The target was an alkylhydroperoxidase AhpD family core domain-containing protein from bacteria.

Target sequence: MVGVRHFQYSRLKELSNHHEGAFHAFVDFDQKSMKDGAISAKDKELIAVASAHTTGCPYCIDVHTKGAKQQGATKEEVAEAIFVATALKAGSAIAHSVNALNAYDE

Starting nanobody, numbered sequentially along the chain: EVQLVESGGGLVQAGDSLRLSCTASGRSLSSYTPAWFRQAPGKEREFVSVIWWVDGDTDYADSVRGRFSISADSAKNTVYLQMNSLKPEDTAVYYCAVTRYYGLPGYGKEKYYDHWGQGTQVTVSS

Predicted structure:
């Protein structure tokens, strides 16, 4: 089966041809950010999955879930990353309640 | 540390087929994105093909699209390049390379690959 990723990202390859310097500087930055370091490449991909869920980028979710799997992450680990992001998104609504309560009491 | 050994090169006639192998040791290839590059005499090393283990997706340089096919066998820790309808301009040293980086935009550039094999010579006579 031809992957959606191949079709989906062909326009990004074309974009790189129109400004190679900027595009490859970003790719270089991203590659360096995602390497093994104090945090393993696997855990960085799981962090990226959680982050993508908070930013709402479906392409980022696809790329980083596949990257996490390549680094040995289990489906269970991916699910836990998603629930961390869920907790934080939901938690922000509760945290913002102080602003509403303060406004009400003014 | 991963080590890569290419094999299967040789001298063939134009129109022939040849299959290259790249076998990894030290680590599983499934933790990497493997690619093939080639370097013709007097030329810079150029991208040939890439495969992503996670979903089996592939990409090819335009000069080989439709003639070459990349595949992988996780049980043998090996990636293959099937080269059909070979032309004299396919003559080159073929290199296997891998990166732990997962992403489309950089895979065509050699600087994004961390580990390289020693290469195998393919010569296509007219």

Every structure and outcome here was computed, and none was measured in a laboratory.

The first mutant combined Y101->R and K109->N in the nanobody's CDR3. Y101 had hydrogen-bonded to target D30 and leaned on Q31, while K109 had rested against target H24. The pair outperformed the start in silico and became the incumbent. In a shifted pose, R101 formed salt bridges with target D30 and E45, hydrogen-bonded to Q31 and packed against M34; N109 made no stable contact. Charge pairing probably helped, although neither mutation was tested alone.

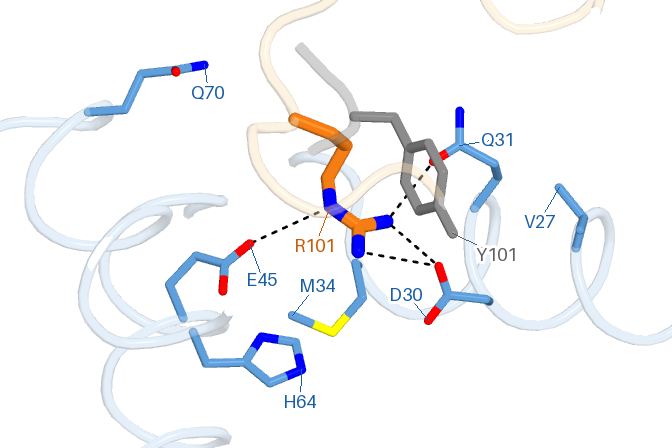
Y101->R near target D30, Q31, M34 and E45, with the old side chain gray, the new one orange and target residues blue. In every panel, a dashed line is a polar contact in that particular model; the discussion ignores those that don't recur across predictions.

Next came S31->D in CDR1, D59->P in CDR2, and P105->A and G108->S in CDR3. The backbone of S31 had hydrogen-bonded to target Q71; D59 and G108 had grazed target Y9, and P105 the hydrophobic patch around target F26. The mutant was predicted to bind far worse. No reliable pose emerged, leaving the cause open.

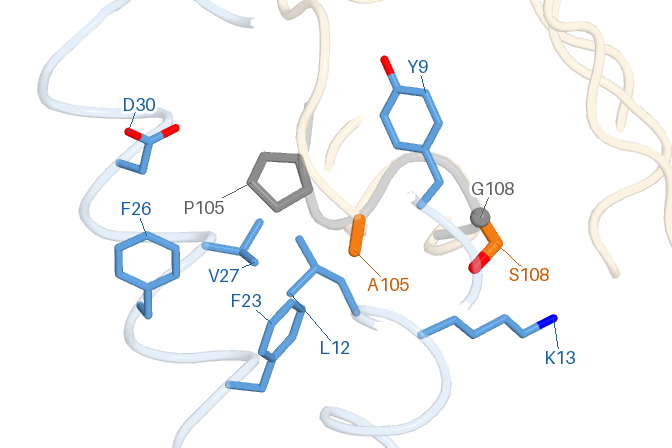
P105->A and G108->S near target Y9, F23 and F26.

G108->W, on its own, replaced the glycine that had skimmed target Y9. It was predicted to be beneficial and was kept. The tryptophan lay against target L12, K13 and F23, probably burying nonpolar surface that glycine could not reach.

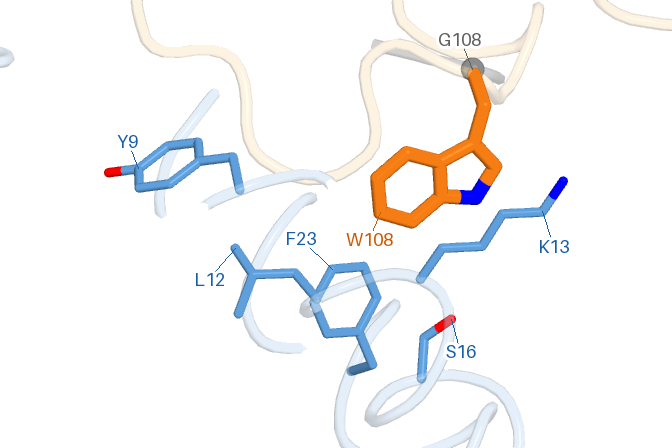
G108->W beside target L12, K13 and F23.

W53->I, P105->L and N109->K followed. W53 in CDR2 had lacked a lasting contact, P105 had sat against target F26, and N109 had brushed target H24. This mutant outperformed the incumbent in silico and replaced it. I53 still made no stable contact, L105 stayed on F26, and the restored K109 settled against H24. Nanobody Y112 also gained packing against target D28, so the benefit may have been spread among small adjustments.

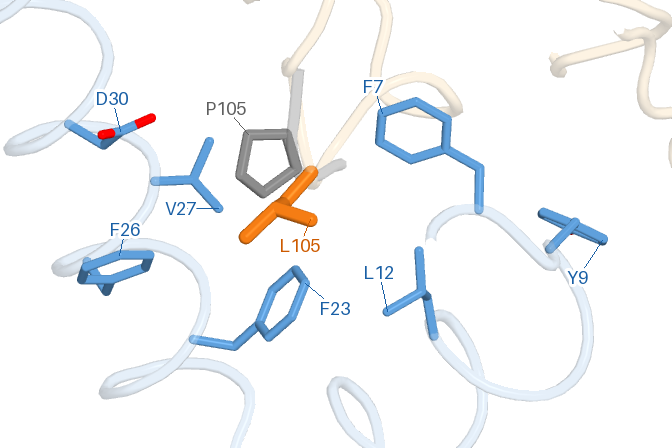
P105->L among target F23, F26 and V27.

Another mutant carried R101->H, G106->I, W108->H and Y112->F. R101 had paired with target D30 and E45, G106 had grazed target F23 and V27, W108 had covered target Y9, L12, K13 and F23, and Y112 had hydrogen-bonded to target D28. Predicted binding was far worse. I106 reached V27, but H101 lost the salt bridges, H108 only brushed Y9, and F112 lacked the hydroxyl for D28. Any of these losses could have contributed.

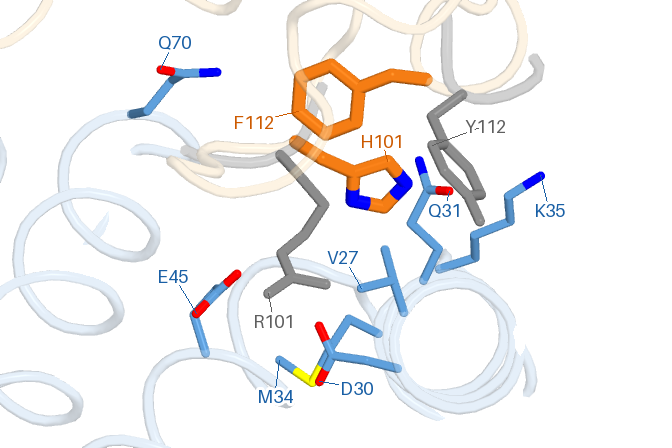
R101->H and Y112->F near target D30, Q31, M34 and K35.

T58->I, Y102->S, G103->L and L105->W were tried together. T58 in CDR2 had no regular partner, Y102 had lain against target F7, V63, K66 and G67, G103 had skirted target D30, and L105 had contacted target F26. The combination was predicted to be strongly deleterious and could not be placed with confidence. Losing the broadly packed tyrosine while adding bulk nearby was one plausible cause.

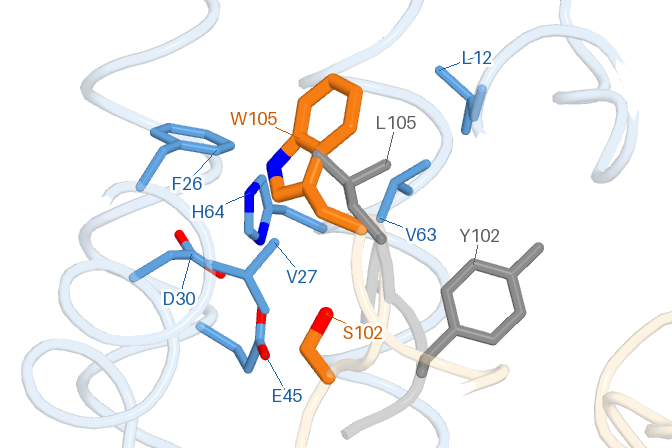
L105->W and Y102->S near target F26, D30 and V63.

Y32->I and L104->R changed a CDR1 residue that had brushed target Q70 and a CDR3 residue that had leaned on target Q31. The pair underperformed in silico. I32 remained peripheral, while in an altered pose R104 packed against target Y9, close to the positive target K66. Nanobody R100 and R101 lost hydrogen bonds to target Q71 and Q31, respectively, but the contacts did not single out a cause.

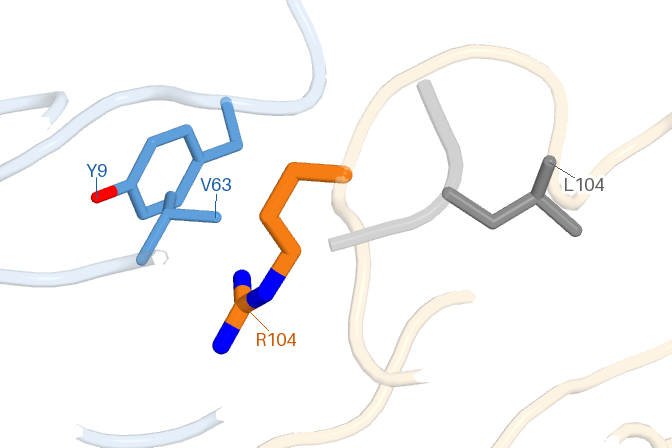
L104->R near target Y9 and V63, with the old binder overlaid on the new pose.

L105->Y and W108->G altered the residues resting on target F26 and on the target's Y9, L12, K13 and F23 patch. The prediction was for much worse binding. Y105 kept F26 and added L12, but G108 held nothing. Given the earlier gain from tryptophan alone, its removal was the likely problem.

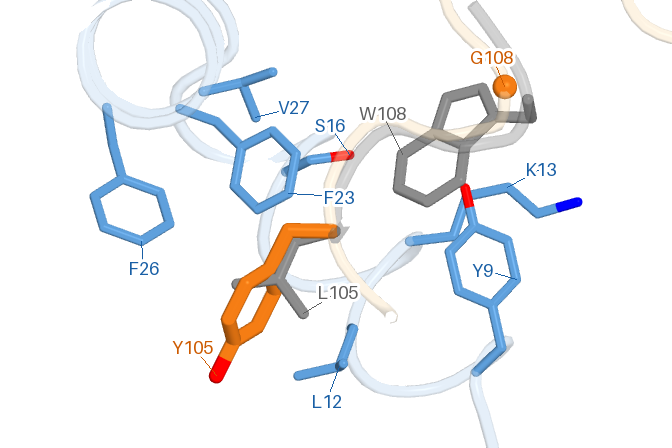
L105->Y and W108->G near target L12, K13, F23 and F26.

T99->Y, R101->M, L104->I and K111->I all fell in CDR3. T99 had grazed target Q31 and L104 had packed against it, while R101 had formed salt bridges with target D30 and E45, and K111 with target D28. The mutant underperformed badly in silico. Y99 hydrogen-bonded to Q31, M101 kept target M34, and I104 reached target Y9 and V63, but those salt bridges vanished. New packing apparently could not replace charge pairing on this acidic surface.

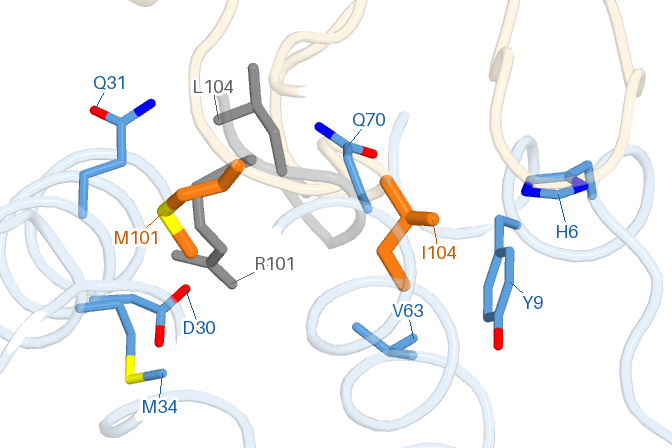
R101->M and L104->I near target Y9, D30, M34 and V63.

Y32->I and L104->R returned, now with T99->Q and G103->S. Y32 and T99 had brushed target Q70, G103 had skimmed target F7, D30 and V63, and L104 had rested on target Q31. Predicted to bind better, this mutant became the incumbent. R104 again lay on target Y9 near K66, while I32, Q99 and S103 made only glancing contacts. Nanobody Y102 gained target Q70, and L105 gained target V27. Since the same pair had underperformed before, Q99, S103 or both evidently made the difference, perhaps by adjusting the loop's shape.

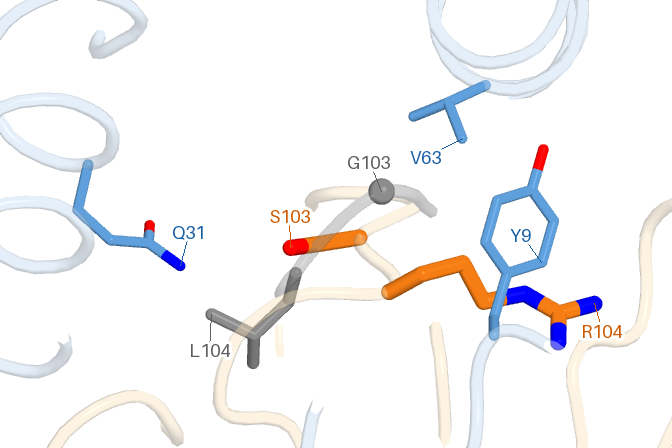
L104->R and G103->S near target Y9, Q31 and V63, with the old binder overlaid on the new pose.

T33->Q, D55->W, G106->F and Y112->R spanned all three CDRs. T33 had hydrogen-bonded to target Q70, D55 had paired with target K66, G106 had grazed target V27, and Y112 had contacted target V27, D28 and Q31. The set was predicted to be highly deleterious. Without a trustworthy pose, lost polar bonds could not be distinguished from crowding.

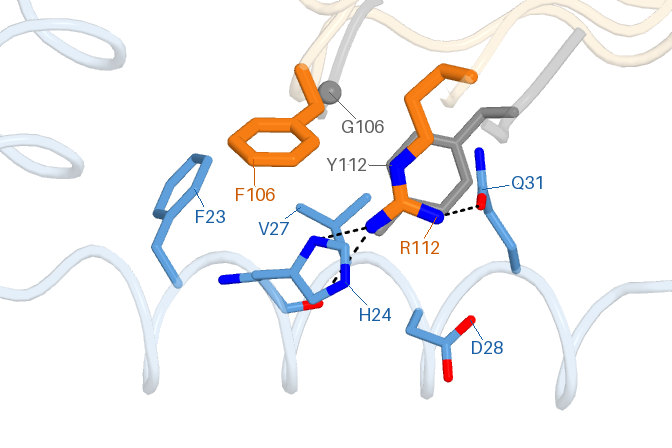
Y112->R and G106->F near target V27, D28 and Q31.

R101->Y, R104->L and L105->Y replaced residues that had engaged target D30 and E45, target Y9, and target F26 and V27, respectively. Binding was predicted to be worse. L104 and Y105 both packed more widely, but Y101 moved to target K35 and A41, giving up the salt bridges. This again suggested that the acidic pair preferred a positive partner.

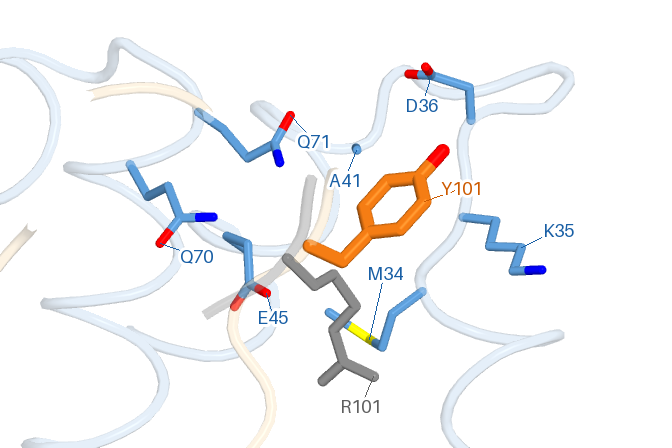
R101->Y near target M34, K35, A41 and E45.

Y112->A alone removed the ring that had packed against target V27 and Q31 and hydrogen-bonded to D28. It underperformed in silico. Alanine scarcely reached Q31, and nanobody K111 lost its salt bridge to D28, suggesting that the tyrosine also helped position its neighbor.

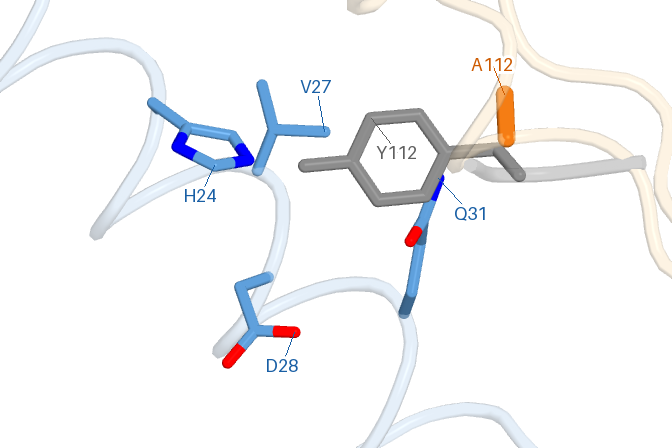
Y112->A beside target V27, D28 and Q31.

Y102->I and L105->I changed the residues lying against target V63, K66, G67 and Q70 and against target F26 and V27. This pair was predicted to bind far worse. I102 lost V63, whereas I105 kept its partners and added target L12. These modest changes explained little, though beta-branched residues may have suited the loop poorly.

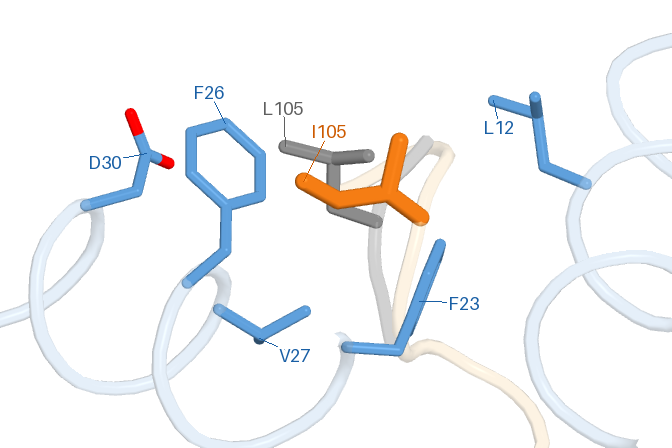
L105->I among target L12, F26 and V27.

V54->S in CDR2 was combined with R104->L, L105->Y and K111->D. V54 had packed against target K66 and Q70, R104 against target Y9, and L105 against target F26 and V27; K111 had paired with target D28. In silico, the mutant underperformed by a wide margin. L104 and Y105 broadened their contacts, but S54 disengaged and D111 lost the salt bridge. A negative charge near D28 was probably unwelcome.

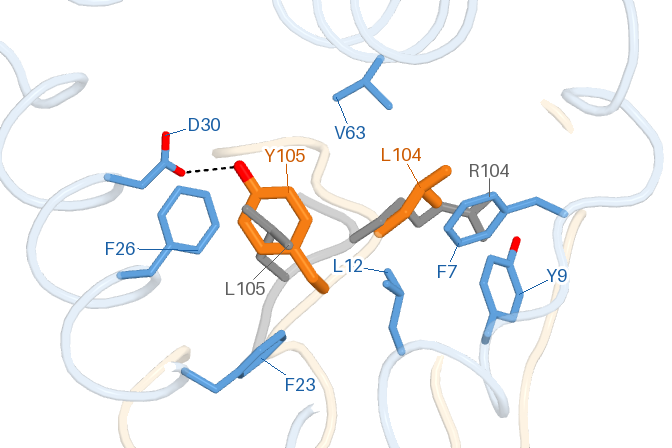
L105->Y and R104->L near target Y9, F26, D30 and V63.

V54->S was also tried with S103->G and Y112->L. V54 had rested on target K66 and Q70, S103 had brushed target Q31, and Y112 had contacted target V27, D28 and Q31. The predicted effect was strongly deleterious. Neither S54 nor G103 held a contact, and L112 kept the packing without the D28 hydrogen bond. Both the CDR2 and CDR3 contacts may have suffered.

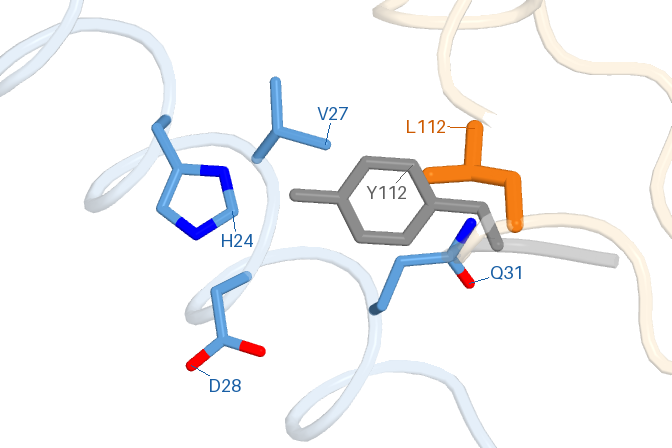
Y112->L beside target V27, D28 and Q31.

Q99->N, Y102->H, S103->T and K111->T came next. Q99 and S103 had grazed target Q31, Y102 had covered the target helix from V63 to Q70, and K111 had paired with target D28. Far worse binding was predicted. H102 kept the tyrosine's partners, and N99 and T103 contributed little, but T111 lost the salt bridge and nanobody Y112 its hydrogen bond to D28. Releasing D28 was a plausible cause.

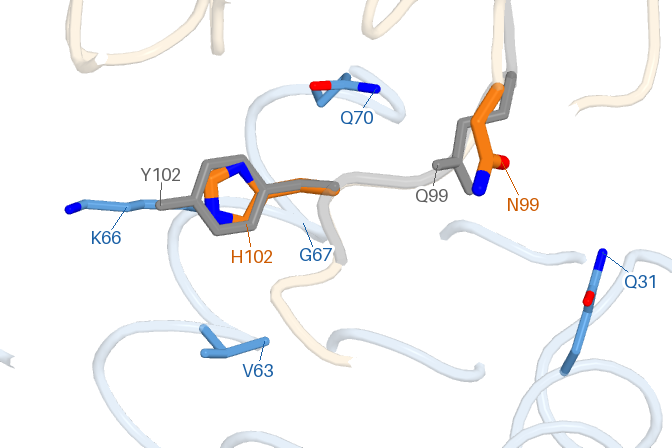
Y102->H and Q99->N near target V63, K66, G67 and Q70.

D55->I and R100->H replaced the salt-bridge partner of target K66 and a CDR3 residue whose backbone had hydrogen-bonded to target Q70 and Q71. The mutant markedly underperformed in silico. I55 still touched K66 but could not pair with its charge, nanobody V54 slipped off K66, and H100 kept only the Q71 bond. The weakened polar contacts probably mattered.

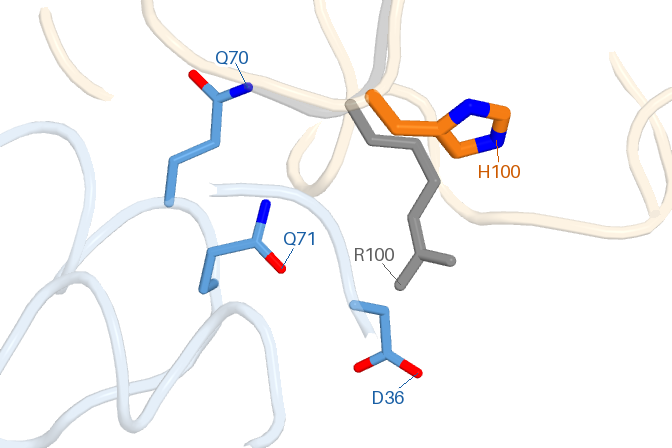
R100->H near target Q70 and Q71.

The best design overall remained the incumbent built from Y101->R, G108->W, W53->I, P105->L, Y32->I, T99->Q, G103->S and L104->R, with K109 restored. It was predicted to bind far better than the start, with a confidently modelled interface.

Final nanobody: EVQLVESGGGLVQAGDSLRLSCTASGRSLSSITPAWFRQAPGKEREFVSVIWIVDGDTDYADSVRGRFSISADSAKNTVYLQMNSLKPEDTAVYYCAVQRRYSRLGYWKEKYYDHWGQGTQVTVSS

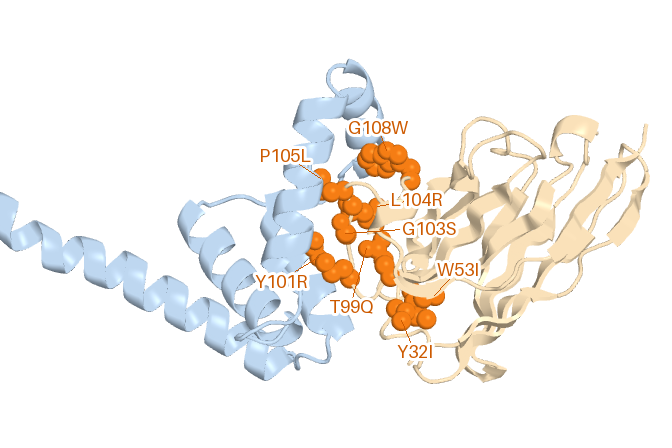
The final complex, with the target pale blue, the nanobody pale orange and side chains differing from the start shown as orange spheres.

For this target, the predictions favored a CDR3 that combined nonpolar packing with well-placed positive charges. Single mutations gave the clearest evidence: tryptophan at nanobody position 108 against target K13 and F23, and tyrosine at 112 against target V27, Q31 and D28. Combined mutations supported R101 facing target D30 and E45, K111 facing target D28, L105 on target F26 and V27, and Y102 along the target's V63 to Q70 helix. On that helix, nanobody V54 supplied packing, D55 countered K66, and T33 and the R100 backbone hydrogen-bonded to Q70. R104, on target Y9, was favored only in the company of Q99 and S103.

The predictions argued against shrinking the aromatic anchors, removing or reversing the paired charges, and trading salt bridges for extra packing, since added contacts repeatedly failed to offset such losses.